A phenylalanine on a strand of the target offers a binder both an aromatic ring to lean against and a backbone edge to pair with. The target is a DUF3010 domain-containing protein from Gammaproteobacteria, possibly a single domain of it, and its partner is an 86-residue minibinder. Every structure here, like every gain, loss or tie, is computed rather than measured.

Target sequence: MRICAVDFKSNEANICLLESNQGLFEVPECRARKFTITDVASAEQIRNFQKQFAKLMEDYKVDKIVIRERPTKGKFAGSAAGFKMEAALQLIDGIEAEVFPSSEMKQSLKRNPIAVSLKEVGLKQFQEHAFMTACAYLSK

Starting binder, the first baseline: LTKAERGARLKSVRFVPYGDRVIAVIRYSREGAGPGFAMITIPRYPGQTLAQLLDAVIAELRKRPRDDAPVLVRLLKEYKRRYGNQ

Predicted complex (target, then binder):
Amino acid sequence: MRICAVDFKSNEANICLLESNQGLFEVPECRARKFTITDVASAEQIRNFQKQFAKLMEDYKVDKIVIRERPTKGKFAGSAAGFKMEAALQLIDGIEAEVFPSSEMKQSLKRNPIAVSLKEVGLKQFQEHAFMTACAYLSK
Amino acid sequence: LTKAERGARLKSVRFVPYGDRVIAVIRYSREGAGPGFAMITIPRYPGQTLAQLLDAVIAELRKRPRDDAPVLVRLLKEYKRRYGNQ
Repeated sequence: MRICAVDFKSNEANICLLESNQGLFEVPECRARKFTITDVASAEQIRNFQKQFAKLMEDYKVDKIVIRERPTKGKFAGSAAGFKMEAALQLIDGIEAEVFPSSEMKQSLKRNPIAVSLKEVGLKQFQEHAFMTACAYLSK
Repeated sequence: LTKAERGARLKSVRFVPYGDRVIAVIRYSREGAGPGFAMITIPRYPGQTLAQLLDAVIAELRKRPRDDAPVLVRLLKEYKRRYGNQ
């Protein structure tokens, strides 16, 4: 199973592809590490983000999009930009986008801690939460 | 084994203590595939040798019906033969 994990931060979508076959992981090559929208009121930018993301999923034969859950209210709530981008991903035809609950992610990482570093798997530090989401989801 | 599987190479093996367990962090490559890794949890005992740790990892990998598992078992057996007397 190959997934694209997404961690929204501000107006950025940080991503990580991860493939698992019964606990043997592979970090597939991917031409993109993040997406950014500069004008979240622009329907054109949101549509272009959705189209570019959908094309990436098709090109790399991704089975599912897995989005790290964020609070909707309070001091640590996700940004409006991030939730608009999340909705755009959920509306892509031909692929499921699942929001991965924070409680399930925490439980998964407690059972299966991540002992590999981002450097060891060729990922940038800003992809950390996307990678954690991917590992937690595929290990659950 | 396919041609890509015969071209597989072990990049690193390391063992990370975690309470009453050890996590084996294994990195490998295969022709035509992205970088591979596995995190294999095995029991921790005082005085475990490298050979004992590798045997436990190989045993865990053999439980997995996956194309990569036989290749990784081969690579770890070669590693054990080369370095496992320490």

That phenylalanine is target Phe25, which forms a hydrophobic patch with Leu18, Val116, Val121 and Phe131. Nearby on the target are the acidic Glu26 and Glu120, a turn at Gln22 and a loop from Asn112 to Val116. All changes are made in the binder.

Design 1 combines Gly34His and Phe37Leu. Gly34, in a loop, hydrogen-bonds through its backbone to target Glu26. Phe37, on the third strand, covers the hydrophobic patch and pairs with the backbone of target Phe25. The calculation strongly disfavors the combination and yields no reliable complex. Leucine may fill the patch poorly, or histidine may strain a loop suited to glycine, but the effects cannot be separated.

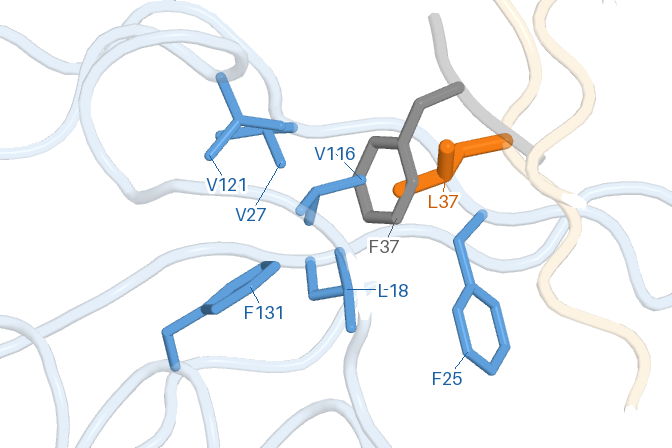
Phe37Leu beside target Leu18, Phe25, Val116, Val121 and Phe131, with the old side chain gray, the new one orange and target residues blue. Dashes in these pictures mark polar contacts in a single prediction; only those that persist from model to model count as bonds in the text.

Design 2 makes Phe37Ser alone, replacing the ring on that patch with a small hydroxyl-bearing side chain. It is predicted to bind far more weakly. The binder's placement becomes uncertain, which suggests that burying the ring anchors the interface.

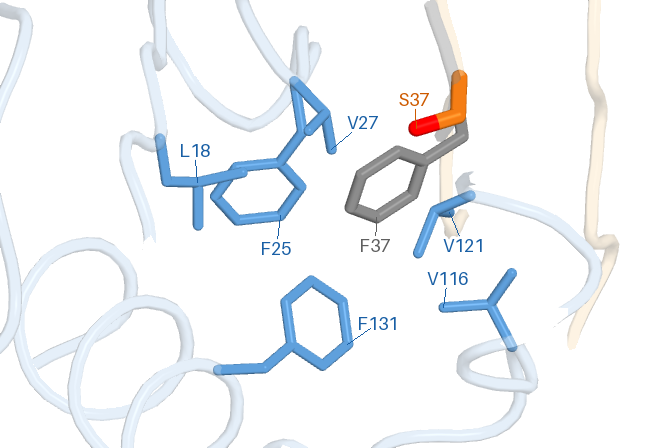
Phe37Ser, overlaid on the baseline pose, among target Leu18, Phe25, Val116, Val121 and Phe131.

Design 3 carries Val25Ile and Pro35Phe. Val25, on the second strand, rests against target Ala115 and Val116, while loop residue Pro35 pairs backbone to backbone with target Val27. This design scores below the baseline. Isoleucine keeps the valine's contacts, and phenylalanine keeps the pairing while reaching target Val121 and Gly122. However, binder Gly34 loses its bond to target Glu26, so the added bulk may displace the loop.

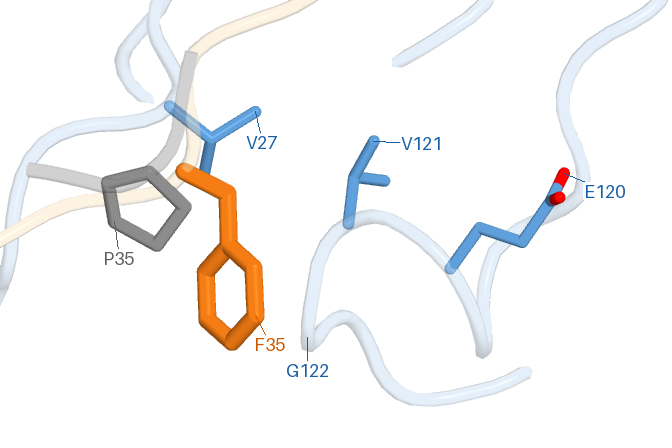
Pro35Phe with target Val27, Glu120, Val121 and Gly122.

Design 4 introduces Ala59Asp in the first helix, where alanine has no lasting contact with the target. The predicted effect is neutral, and the baseline stays. Aspartate finds no partner either, probably because it lies too far from the interface.

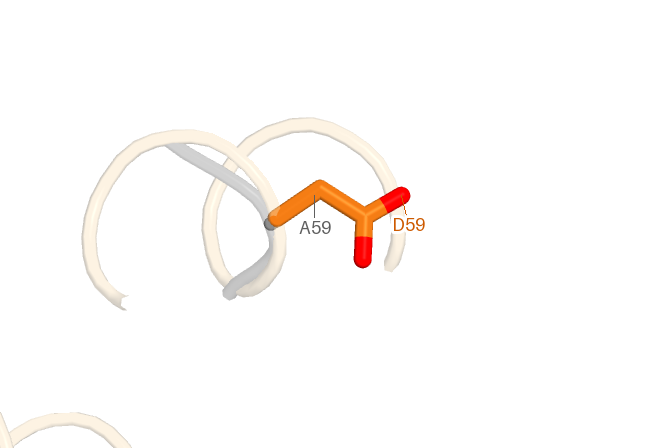
Ala59Asp, with no target residue near enough to draw.

Design 5 makes Arg66Val in a loop, where arginine lies against target Leu24. It is expected to be a much stronger binder and becomes the baseline. Valine meets target Asn21 and Gln22 as well as Leu24. Binder Arg64 now also rests on target Gln22, and binder Tyr18 bonds to the backbone of target Lys110, though binder Val25 leaves target Val116. A compact nonpolar group probably fits this turn more closely than a long, charged one.

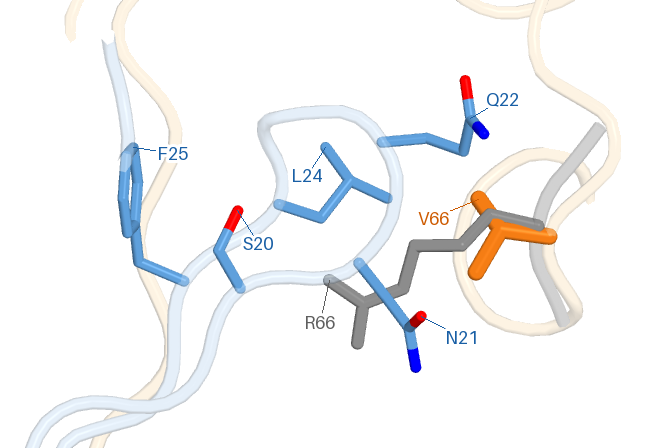
Arg66Val near target Asn21, Gln22 and Leu24.

Design 6 pairs Ile23Tyr with Arg64Asn. Ile23, on the second strand, touches target Pro113, and loop residue Arg64 lies along target Gln22 and bonds to its backbone. The predicted effect is strongly negative. No trustworthy bound arrangement emerges. Tyrosine might crowd the target loop and asparagine might be too short to reach the turn, and either could be responsible.

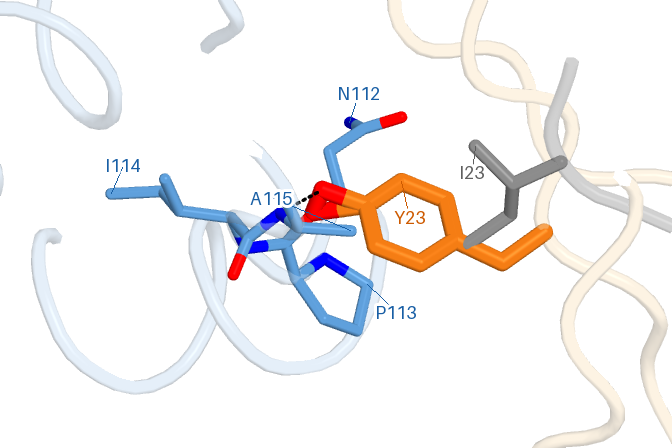
Ile23Tyr beside target Asn112, Pro113, Ile114 and Ala115.

Design 7 contains Glu5Asp and Tyr18Asn. Glu5, in a loop, has no persistent target partner, whereas Tyr18, on the first strand, covers target Pro113 and bonds to the Lys110 backbone. The design scores about level with the baseline and is not kept. Asp5 stays out of contact and Asn18 only grazes target Pro113, so the tyrosine's contacts appear dispensable here.

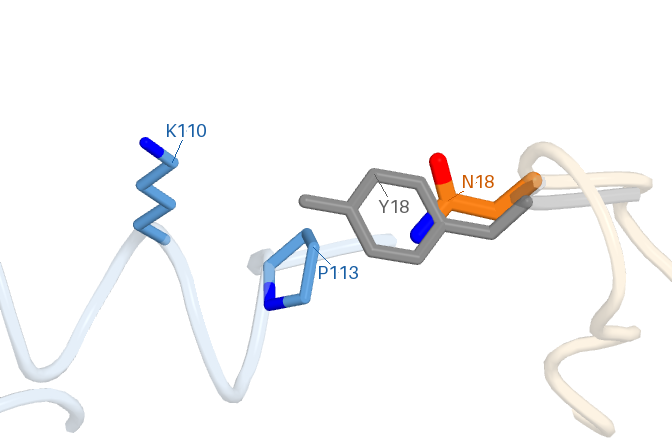
Tyr18Asn with target Lys110 and Pro113.

Design 8 makes Tyr18Thr alone, again replacing the ring next to target Lys110 and Pro113. The calculation disfavors it. Threonine makes no stable contact, although binder Val25 regains target Val116. Since asparagine gives up nearly as much without evident cost, the contacts do not fully explain this result.

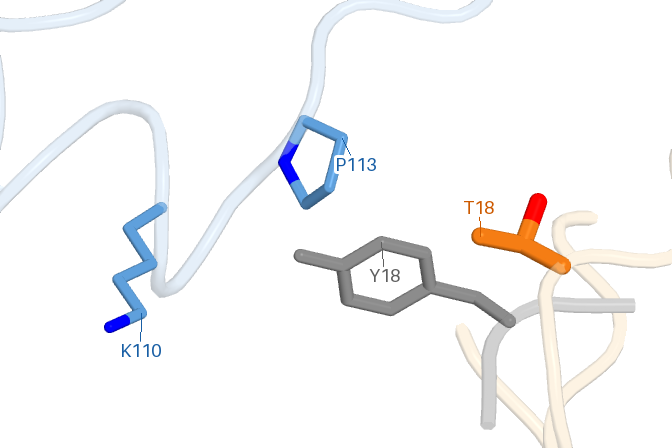
Tyr18Thr with target Lys110 and Pro113.

Design 9 brings Thr41Gln and Pro65His. Thr41, on the third strand, has no regular target contact, and loop residue Pro65 leans on target Gln22. The design is predicted to bind more tightly, and both changes enter the baseline. Gln41 hydrogen-bonds to the backbone of target Arg111, the His65 backbone bonds to target Gln22, and binder Met39 picks up target Val116. Glutamine's longer reach may help, as may removing proline, which frees a backbone NH.

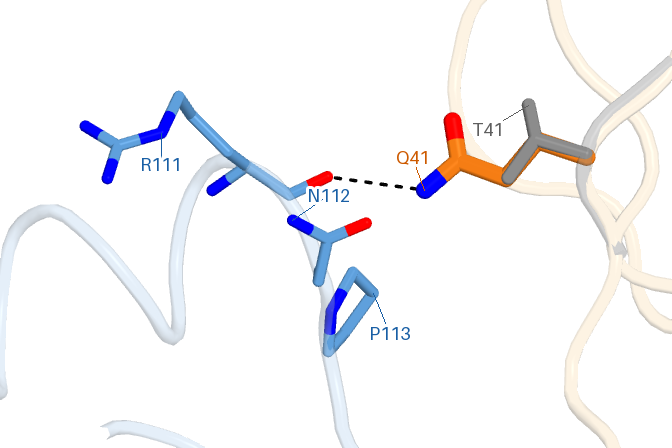
Thr41Gln beside target Arg111, Asn112 and Pro113.

Design 10 makes Pro35Gln. In this baseline the proline touches target Val27 and Val121 besides pairing with the Val27 backbone. Predicted binding is essentially unchanged, so proline remains. Glutamine retains the pairing and the contact with target Val121, suggesting that this position works largely through its main chain.

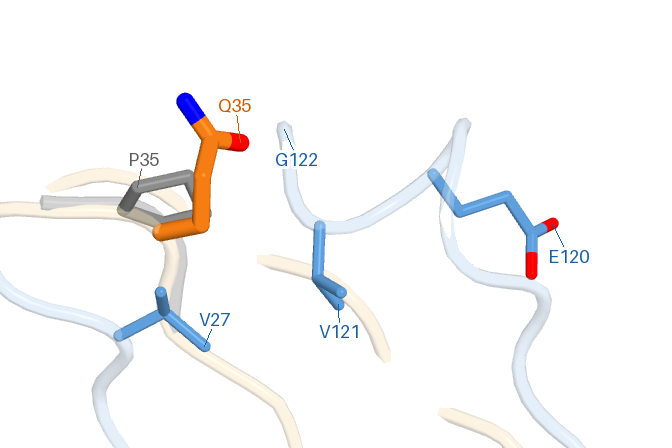
Pro35Gln with target Val27, Glu120, Val121 and Gly122.

Design 11 joins Gly36Lys to the reversion Gln41Thr. Gly36, on the third strand, only brushes target Phe25 and Glu26, and Gln41 bonds to target Arg111. The calculation has no clear preference, and the baseline holds. Lys36 forms a salt bridge with target Glu26, but binder Arg30 loses its own. The bond to target Arg111 also goes, as does binder Met39's contact with target Val116. Gains and losses may cancel.

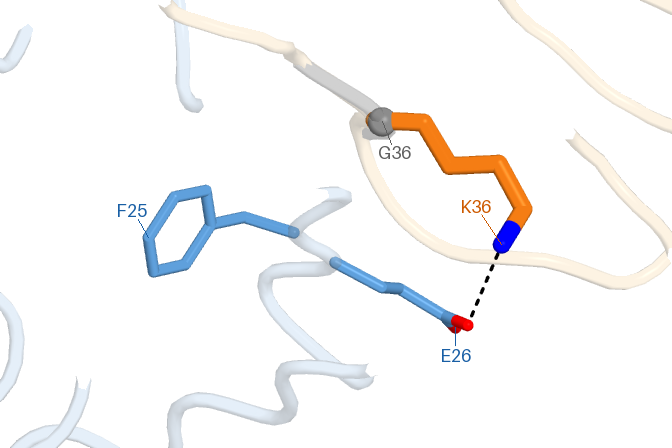
Gly36Lys beside target Phe25 and Glu26.

Design 12 carries Arg14Tyr and His65Gln. Arg14, on the first strand, forms a salt bridge with target Glu120 and bonds to the Ala115 backbone, while the His65 main chain bonds to target Gln22. The predicted effect is negligible, and neither change is retained. Tyrosine lies against target Glu120 and hydrogen-bonds to it, plausibly standing in for the salt bridge. Gln65 preserves the backbone bond, which should not require histidine.

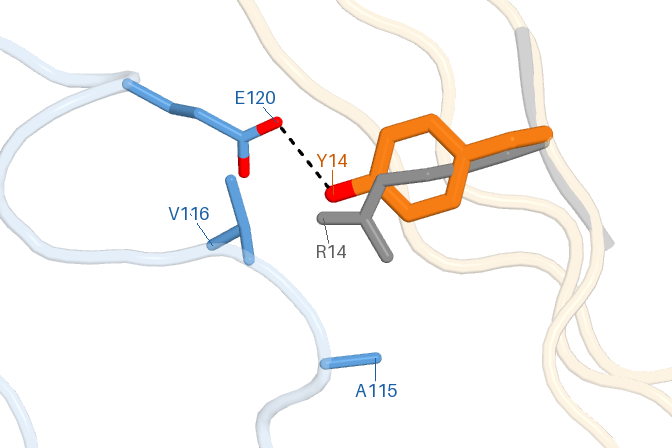
Arg14Tyr near target Ala115, Val116 and Glu120.

Design 13 combines Arg27Lys and Pro35Val. Arg27, on the second strand, runs along target Glu120 and bonds to its backbone, and Pro35 meets target Val27 and Val121. The result is a computed tie, leaving the baseline in place. Lysine reproduces arginine's contacts, and valine keeps the backbone pairing and target Val121, so both seem adequate substitutes.

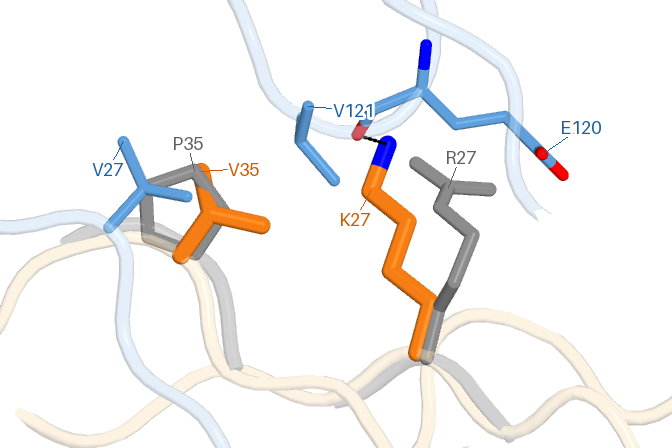
Pro35Val and Arg27Lys with target Val27, Glu120 and Val121.

Design 14 makes Phe37Arg, exchanging the ring on the target's hydrophobic patch for a long, positive side chain. It scores far below the baseline, with no dependable binding mode. Burying a charge among nonpolar residues is probably costly. Together with the serine and leucine designs, this suggests that the patch needs both size and hydrophobicity.

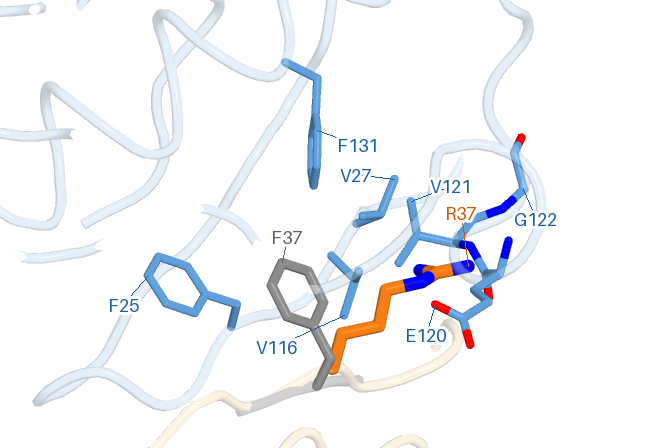
Phe37Arg, overlaid on the baseline pose, among target Phe25, Val116, Val121 and Phe131.

Design 15 introduces Arg27Glu and Pro35Ile, where arginine contacts target Glu120 and proline contacts target Val27 and Val121. It is expected to bind about as well as the baseline and is set aside. Glu27 still touches target Glu120 despite their like charges, and Ile35 maintains the backbone pairing. Solvent may soften the repulsion, or new packing by binder Ile23, Val25 and Phe37 may offset it.

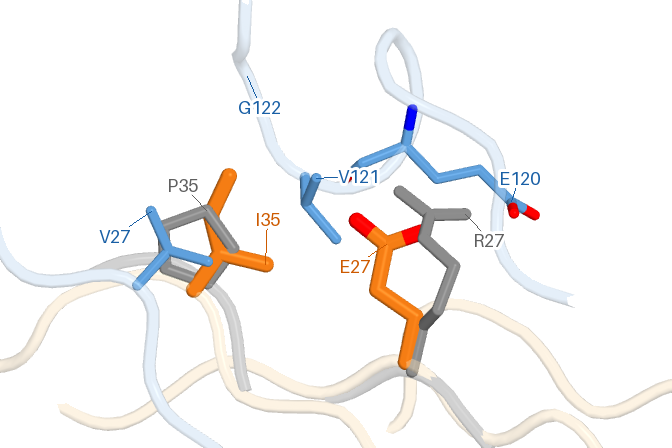
Pro35Ile and Arg27Glu with target Val27, Glu120, Val121 and Gly122.

Design 16 contains Gly34Lys and Arg64His. The glycine backbone bonds to target Glu26, and the arginine holds target Gln22. The design is predicted to bind more weakly. Lys34 lies against target Glu26 and Glu29 without the backbone bond, binder Pro35 loses its pairing with target Val27 and its contact with Val121, and His64 scarcely reaches target Gln22. Loosening either binder loop could account for the decline.

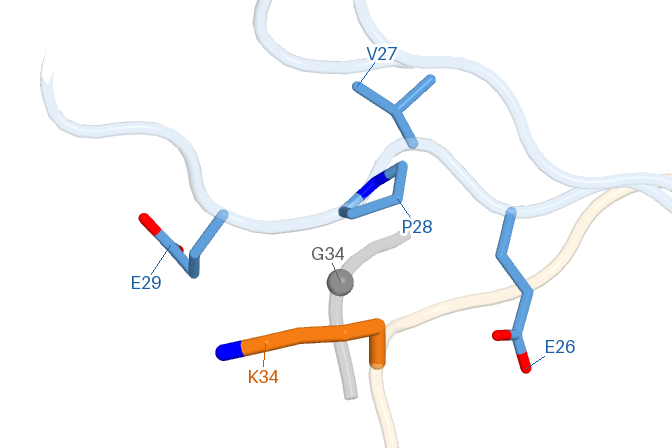
Gly34Lys beside target Glu26, Val27, Pro28 and Glu29.

Design 17 pairs Tyr28Trp with Gly36Leu. Tyr28, on the second strand, only skims target Leu24 and Phe25, as Gly36 does target Phe25 and Glu26. The calculation favors this design, and it becomes the baseline. Trp28 settles against target Leu24 and Leu36 against target Glu26. Binder Arg27 gains a salt bridge to target Glu120, while binder Arg30 loses the one to target Glu26. Fuller coverage of the target strand is the likely benefit, though neither change is tested alone.

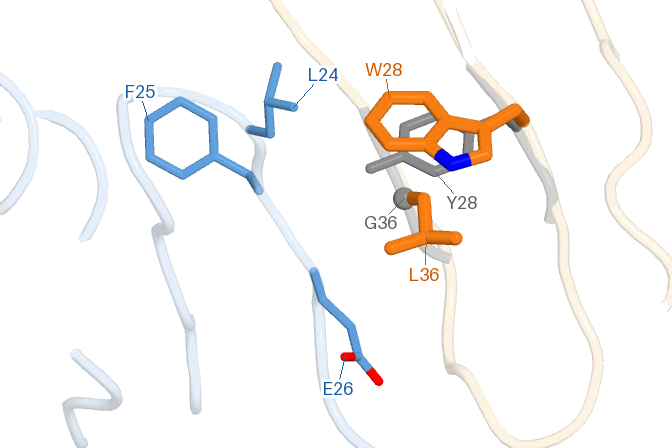
Gly36Leu and Tyr28Trp with target Leu24, Phe25 and Glu26.

Design 18 makes Leu36Tyr and Ala69Asp. Leu36 rests on target Glu26, and Ala69, in the second helix, lightly touches target Leu24. The predicted effect is negative. Tyrosine still meets target Glu26, but aspartate has no lasting partner. Binder Arg64 and His65 lose their packing and backbone bond, respectively, at target Gln22, and binder Arg27 loses its salt bridge, despite some new nonpolar contacts elsewhere. A charge near target Leu24, or the larger ring, may shift the binder away from the turn.

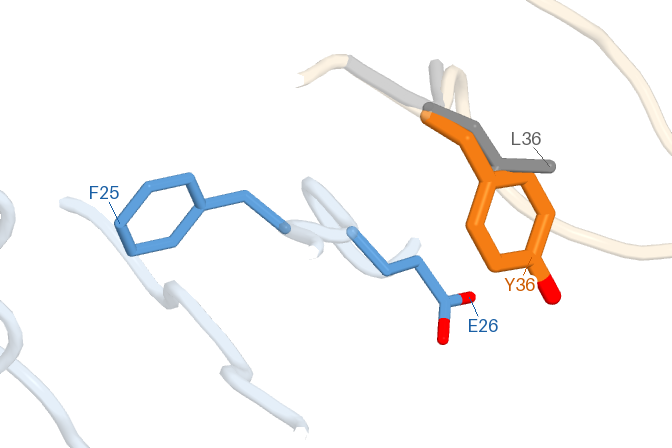
Leu36Tyr beside target Phe25 and Glu26.

The best overall is design 17, which carries Tyr28Trp, Gly36Leu, Thr41Gln, Pro65His and Arg66Val. It scores far above the starting binder, and its interface is modelled with confidence.

Final sequence: LTKAERGARLKSVRFVPYGDRVIAVIRWSREGAGPLFAMIQIPRYPGQTLAQLLDAVIAELRKRHVDDAPVLVRLLKEYKRRYGNQ

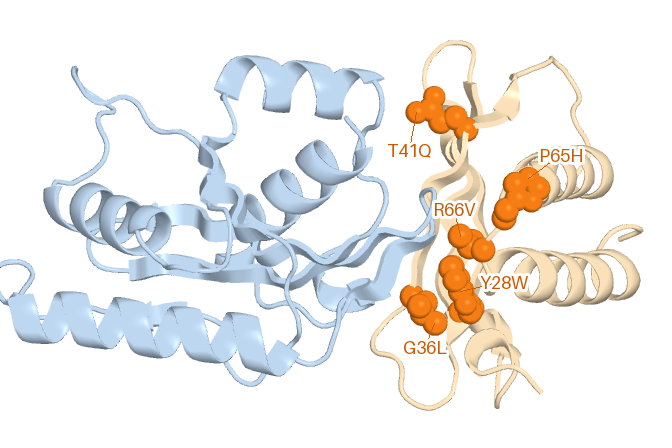
The whole final complex, with the target pale blue, the binder pale orange and side chains that differ from the start as orange spheres.

Against this target, the predictions favor above all a phenylalanine at binder position 37, covering the hydrophobic patch while its backbone pairs with target Phe25. They also favor a compact nonpolar residue such as valine at 66, against target Asn21, Gln22 and Leu24. Tryptophan at 28 with leucine at 36 adds coverage of the target strand, and glutamine at 41 with histidine at 65 adds hydrogen bonds, each favored as a pair. Glycine at 34, isoleucine at 23 and arginine at 64 look worth keeping, although that evidence comes only from combined changes.

The calculations are more tolerant at binder positions 14 and 27, facing target Glu120, and at 35, where proline, glutamine, valine and isoleucine all support the backbone pairing. They argue against a small polar or charged residue at 37 and against threonine at 18. Less certainly, they discourage aromatic rings at 35 or 36, an acid at 69, and changes that loosen the backbone bonds along target Phe25, Glu26 and Val27.